Mutating an antibody Fv against a TonB family protein

The target is an energy transducer TonB family protein from Pseudomonadota: MVKIQIRLLVGLDGQVESVEILNNKIPDLGFKEEAVKAIKKMTFKPIIYQGQNIKMYFKKTVIFQY

The starting Fv, numbered sequentially along its heavy (H:) and light (L:) chains, is: VH: QVQLVQSGAEVKKPGSSVKVSCKASGGASVRGPLSWVRQAPGQGLEWMGWIVSFLGKKNYAQKFQGRVIITADESSNTAYMELNSLKSEDTAVYYCAKWGLDPISDDDDNFIAAFDIWGQGTMVTVSS VL: DIVLTQTPLSLPVSLGDQASISCRSSQSLLDSDGDDFLHWYLQKPGQSPKLLIYKVSNRYSGVPDRFSGSGSGTDFTLKISRVEAEDLGVYFCSQFSSSGRVTFGAGTKLELK

All structures and binding changes here are computed from modelled interfaces, not measured.

The first design is H:W50->M + H:F54->M + L:F96->Y. H:W50 rests on target L29, H:F54 on target F31, F64 and Y66, and L:F96 on target P27 and L29. Predicted binding is impaired, and the starting Fv remains the incumbent. The variant cannot be placed reliably on the target, so no contacts explain the loss.

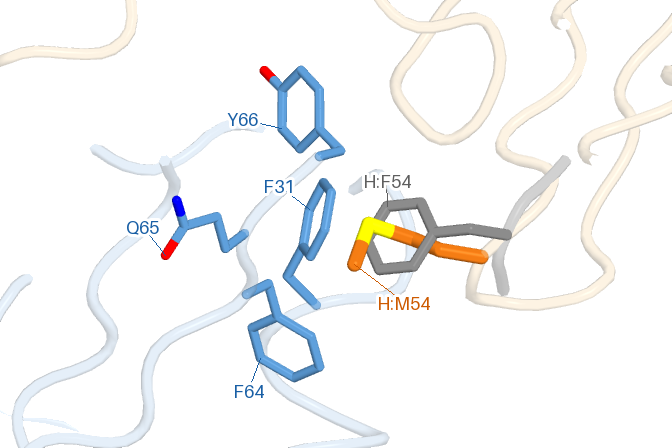
H:F54->M near target F31, F64 and Y66, with the old side chain gray, the new one orange and the target blue. Dashes in these pictures mark polar contacts in a single prediction; the description keeps to bonds found in a majority of the models.

H:F54->I changes only the ring that meets target F31, F64 and Y66. Modelled affinity is higher, and this becomes the incumbent. Isoleucine keeps all three aromatic partners, while H:R31 gains a hydrogen bond to the target Q65 backbone and H:V52 reaches target F31. The smaller, branched side chain probably lets its neighbours settle closer.

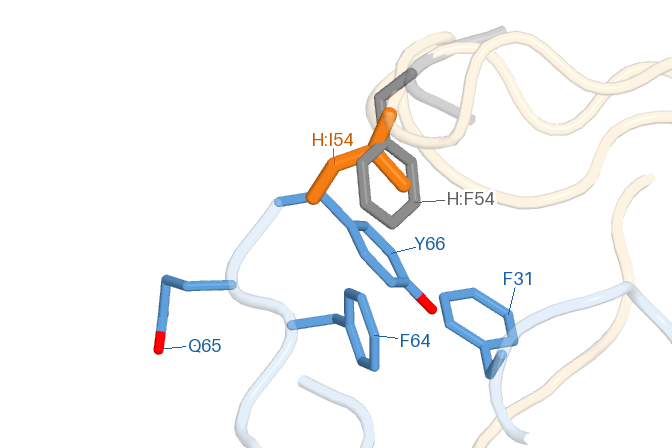
H:F54->I beside target F31, F64, Q65 and Y66.

H:I104->V trims a CDR-H3 residue with no persistent target contact. The Fv is expected to bind about as well as before, and the incumbent stays. Valine finds no partner either, which likely explains the indifference.

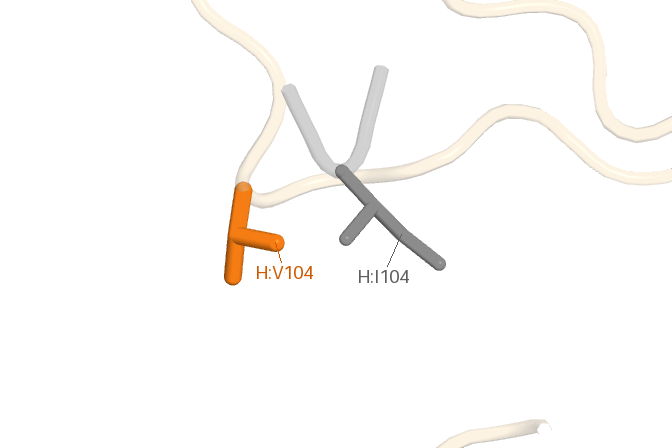
H:I104->V, with no target residue close enough to draw.

In H:K57->I + L:F37->L, the lysine lies against target G30 and E34 and forms salt bridges with E33 and E34, while the phenylalanine covers target P27. Binding is predicted to suffer. H:I57 only grazes target L29 and G30, and L:L37 hardly reaches P27. Losing a positive charge beside two glutamates is a plausible cost, though it cannot be separated from the looser proline contact.

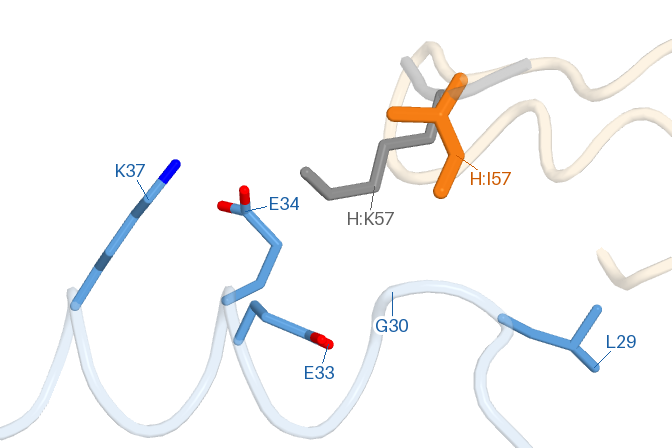
H:K57->I near target L29, G30, E33 and E34.

H:G32->V adds a side chain where glycine just brushes target Y66. Computed affinity is lower than the incumbent's. Valine does pack against Y66, but H:I54 loses target F64 and H:D109 loses target K25. The added bulk, or the loss of glycine's backbone freedom, may shift how the Fv sits.

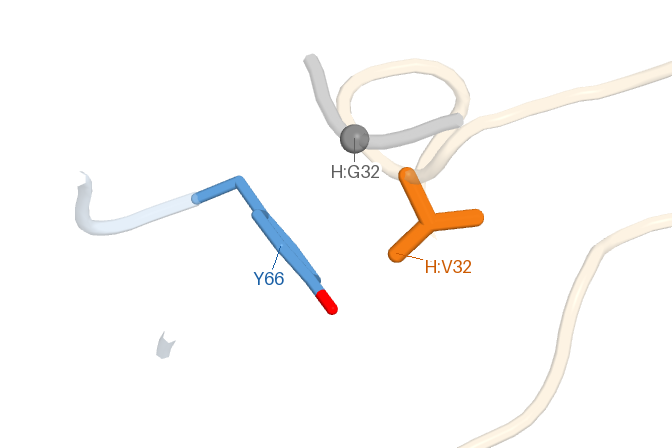
H:G32->V next to target Y66.

H:I54->Y + L:S98->N + L:G100->N replaces the isoleucine among target F31, F64 and Y66, along with two small residues that skim target D28. The model leaves this variant less able to bind. Tyrosine meets target F64, Q65 and Y66 but misses F31, and the H:R31 hydrogen bond disappears. L:N100 packs against target D28, while L:N98 has no lasting contact. The large ring may fit the aromatic patch poorly, although the asparagines could contribute.

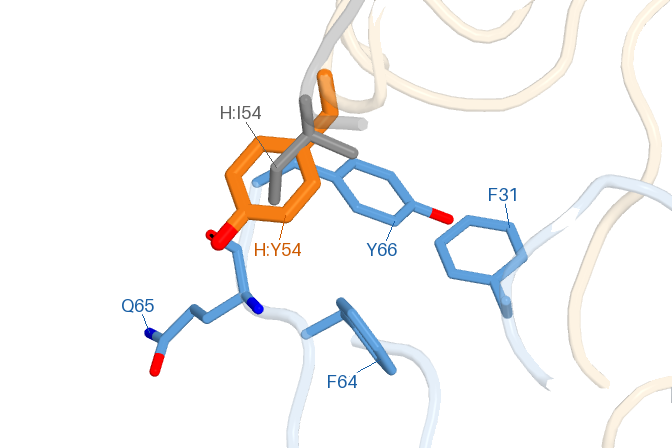
H:I54->Y beside target F31, F64, Q65 and Y66.

H:I54->F + L:S98->R restores the original ring at that same patch and replaces the serine at the edge of target D28. Predicted binding is impaired. Like tyrosine, phenylalanine here trades target F31 for Q65, and H:R31 loses its hydrogen bond. H:D109 also leaves target K25, and the arginine sits near target K32. The reversal at H:54 probably costs what it earlier gained, and repulsion between the positive charges may add to that.

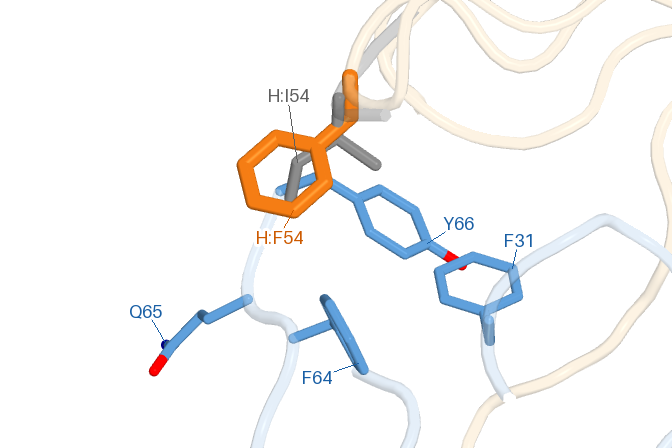
H:I54->F beside target F31, F64, Q65 and Y66.

Next is H:G32->V + H:W50->M + L:D33->L. The glycine lightly touches target Y66, the tryptophan covers target L29, and the aspartate both packs against and hydrogen-bonds to target N24. Modelled affinity is far lower, and no dependable complex emerges. The valine is already unfavorable alone, and removing a broad ring and a polar partner may compound it.

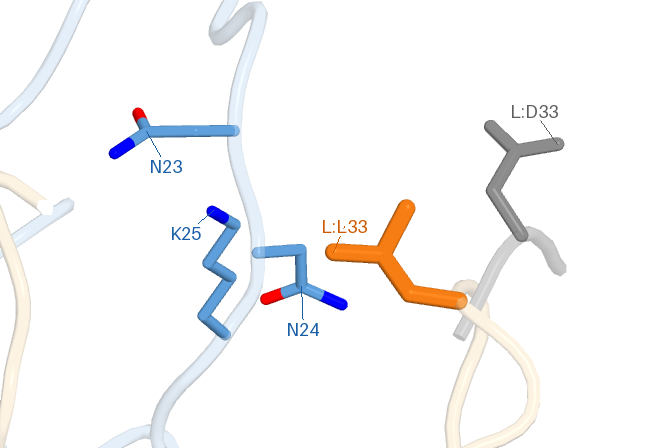
L:D33->L near target N23, N24 and K25.

H:I54->Q + H:D109->Q alters the contacts with the target's three aromatic rings and with its K25, respectively. The Fv is expected to bind less well. H:Q54 gives up the aromatic packing and bonds to the target Q65 backbone, which H:R31 releases, while H:Q109 lies against target I26. A polar amide seems a poor substitute for hydrophobic packing at H:54, though neither mutation is tested alone.

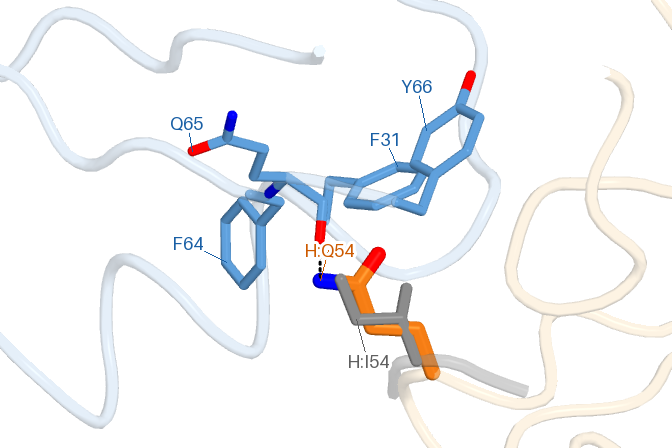
H:I54->Q beside target F31, F64, Q65 and Y66.

In H:F111->Y + L:D33->N + L:D35->N, the phenylalanine sits on target V2 and P27, L:D33 hydrogen-bonds to target N24, and L:D35 scarcely meets target K25. Predicted binding is improved, and all three mutations enter the incumbent. Tyrosine bonds to the target K3 backbone and packs against I26. L:N33 keeps the aspartate's contacts, while L:N35 bonds to the target N24 backbone and rests on K25. Nearby, H:L101 gains target P27 and H:D102 bonds to the target M1 backbone. These new backbone hydrogen bonds likely help, but the credit belongs to the set.

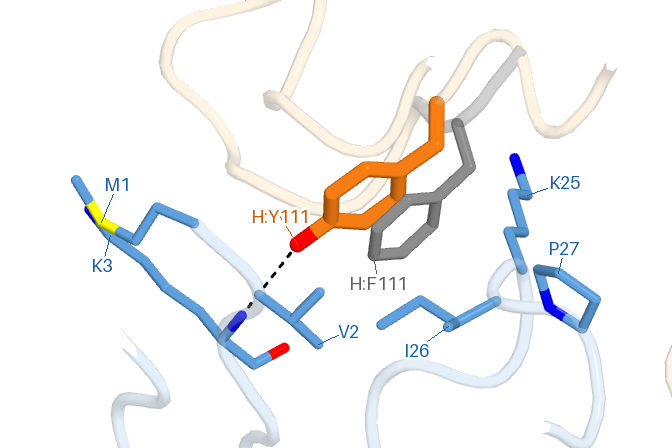
H:F111->Y among target V2, K3, I26 and P27.

H:D109->Y + H:Y111->L + L:F96->Y follows. The aspartate now touches target N23 and K25, the tyrosine holds target K3 and I26, and the phenylalanine spans target P27, D28 and L29. Computed affinity is lower. H:Y109 only skims the target's N terminus, and H:L111 lies on target V2, P27 and F31. L:Y96 keeps its packing and bonds to the target D28 backbone, and H:N110 takes over the contacts with target K3 and I26. These gains apparently fail to offset the losses, which include H:L101 on target P27 and the H:D102 bond to M1.

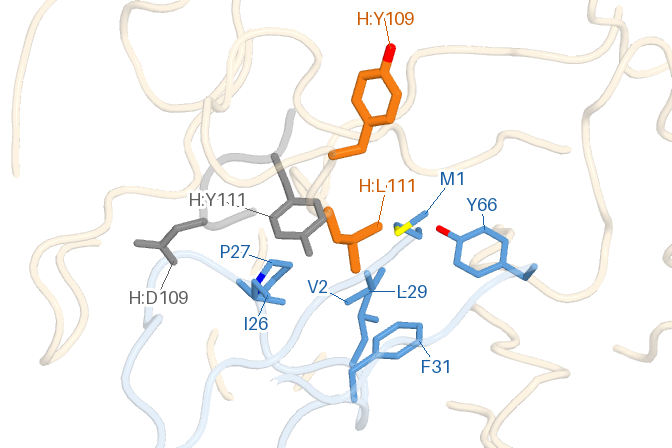
H:Y111->L + H:D109->Y near target M1, V2, P27 and F31, with the old binder laid onto the new pose.

H:P33->V + L:N33->D + L:F96->W changes a proline against target L29, F31 and Y66, the asparagine bonded to target N24, and the ring over target P27 to L29. The variant is predicted to be far less able to bind. Valine loses target Y66 and tryptophan loses D28, while aspartate holds N24 as before. H:W99 gains target I26, but H:L101 leaves P27 and H:D109 leaves N23. Losing proline's rigidity or enlarging the ring could each disturb the fit.

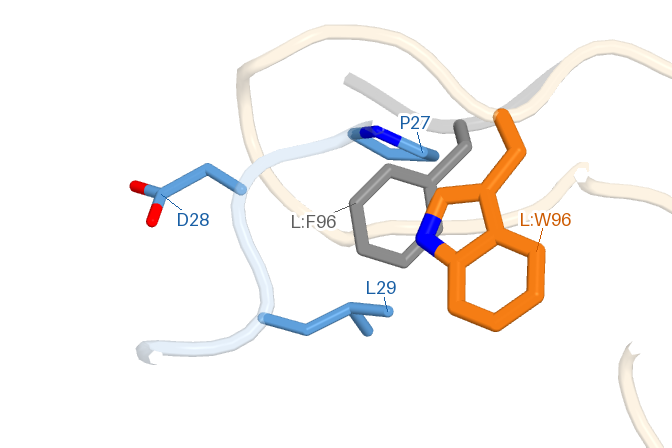
L:F96->W over target P27, D28 and L29.

H:Y111->L, now alone, replaces the residue that bonds to the target K3 backbone and touches I26. Modelled binding is impaired. Leucine finds hydrophobic company in target V2, P27, L29 and F31, yet the K3 bond goes, along with the contacts of H:L101 with P27, H:D102 with M1 and H:D109 with N23. This suggests that tyrosine positions CDR-H3 in a way that leucine's packing cannot.

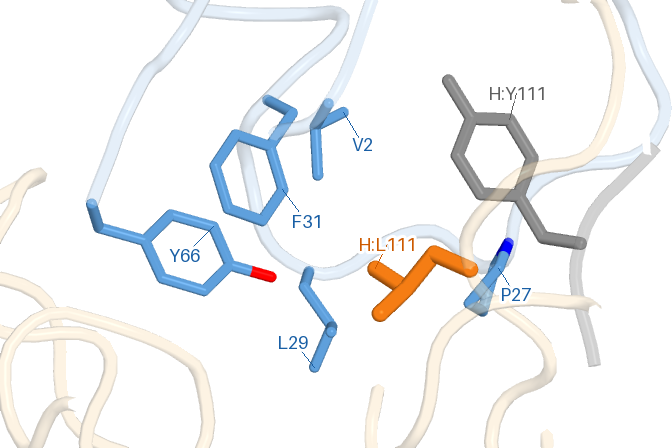
H:Y111->L near target V2, P27, L29 and F31, with the old binder laid onto the new pose.

In H:W99->M + L:D36->T, the tryptophan leans on target L29 and the aspartate has no stable target partner. Predicted affinity is higher, and both mutations are carried forward. Methionine only brushes target P27 and L29, and threonine makes no steady contact. H:D109 loses target N23, L:N33 its hydrogen bond to N24, and L:N35 its packing against K25. The contacts do not explain this gain.

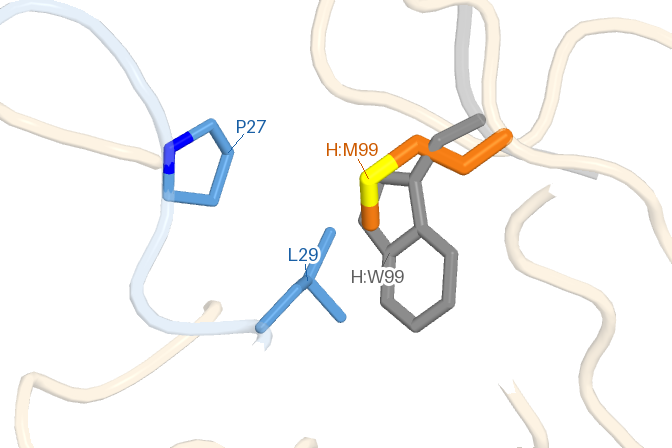
H:W99->M near target P27 and L29.

H:P33->W + H:Y111->E + H:A113->F replaces the proline on target L29, F31 and Y66, the tyrosine on target K3 and I26, and an alanine against target P27. The Fv is expected to bind far less well, and its placement is too uncertain to read contacts from. Two large rings in place of compact residues may crowd the interface, and glutamate lacks tyrosine's aromatic surface.

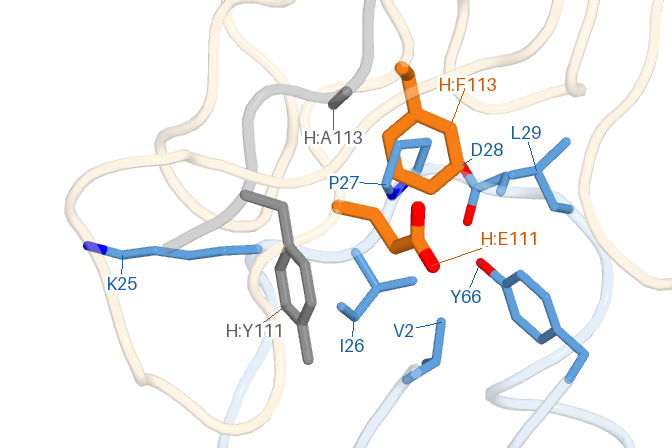
H:Y111->E + H:A113->F near target V2, I26, P27 and L29, with the variant laid onto the earlier design's pose.

The best design overall carries H:F54->I + H:W99->M + H:F111->Y + L:D33->N + L:D35->N + L:D36->T and is predicted to bind far better than the starting Fv. Its sequence is: VH: QVQLVQSGAEVKKPGSSVKVSCKASGGASVRGPLSWVRQAPGQGLEWMGWIVSILGKKNYAQKFQGRVIITADESSNTAYMELNSLKSEDTAVYYCAKMGLDPISDDDDNYIAAFDIWGQGTMVTVSS VL: DIVLTQTPLSLPVSLGDQASISCRSSQSLLDSNGNTFLHWYLQKPGQSPKLLIYKVSNRYSGVPDRFSGSGSGTDFTLKISRVEAEDLGVYFCSQFSSSGRVTFGAGTKLELK

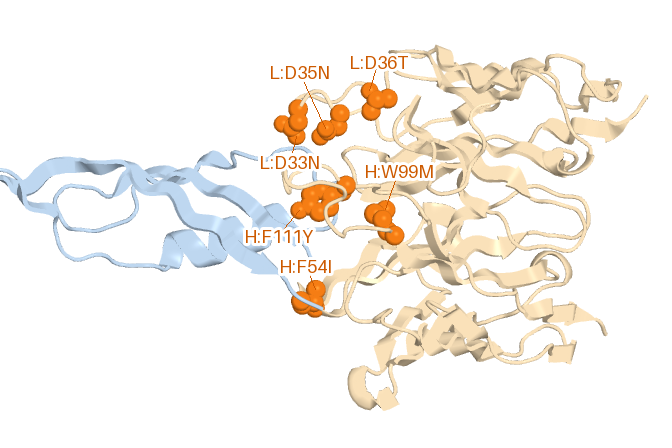
The final complex, with the target pale blue, the binder pale orange and the side chains that differ from the start as orange spheres.

The predictions favor compact hydrophobic residues against the target patch of L29, F31, F64 and Y66, supplied by H:P33, H:V52, H:I54 and H:L55. Isoleucine is preferred to phenylalanine at H:54, and glycine to valine at H:32. The target loop from P27 to L29 is covered by the rings of H:W50, L:F37 and L:F96, together with H:L101 and the small H:A113.

Around this core, the predictions favor hydrogen bonds to the target backbone: H:R31 to Q65, H:D102 to M1, H:Y111 to K3 and L:N35 to N24. Tyrosine is preferred to leucine at H:111 in a direct comparison. Support for a positive H:K57 beside target E34, neutral amides at L:33 and L:35, and H:M99 with L:T36 comes only from combined mutations. On the same shared evidence, the changes to avoid are tyrosine or glutamine at H:54, replacement of H:P33, H:W50, L:F37 or L:F96, bulk at H:113, and a positive charge at L:98 near target K32. A new local contact tends not to pay when neighbouring residues lose theirs.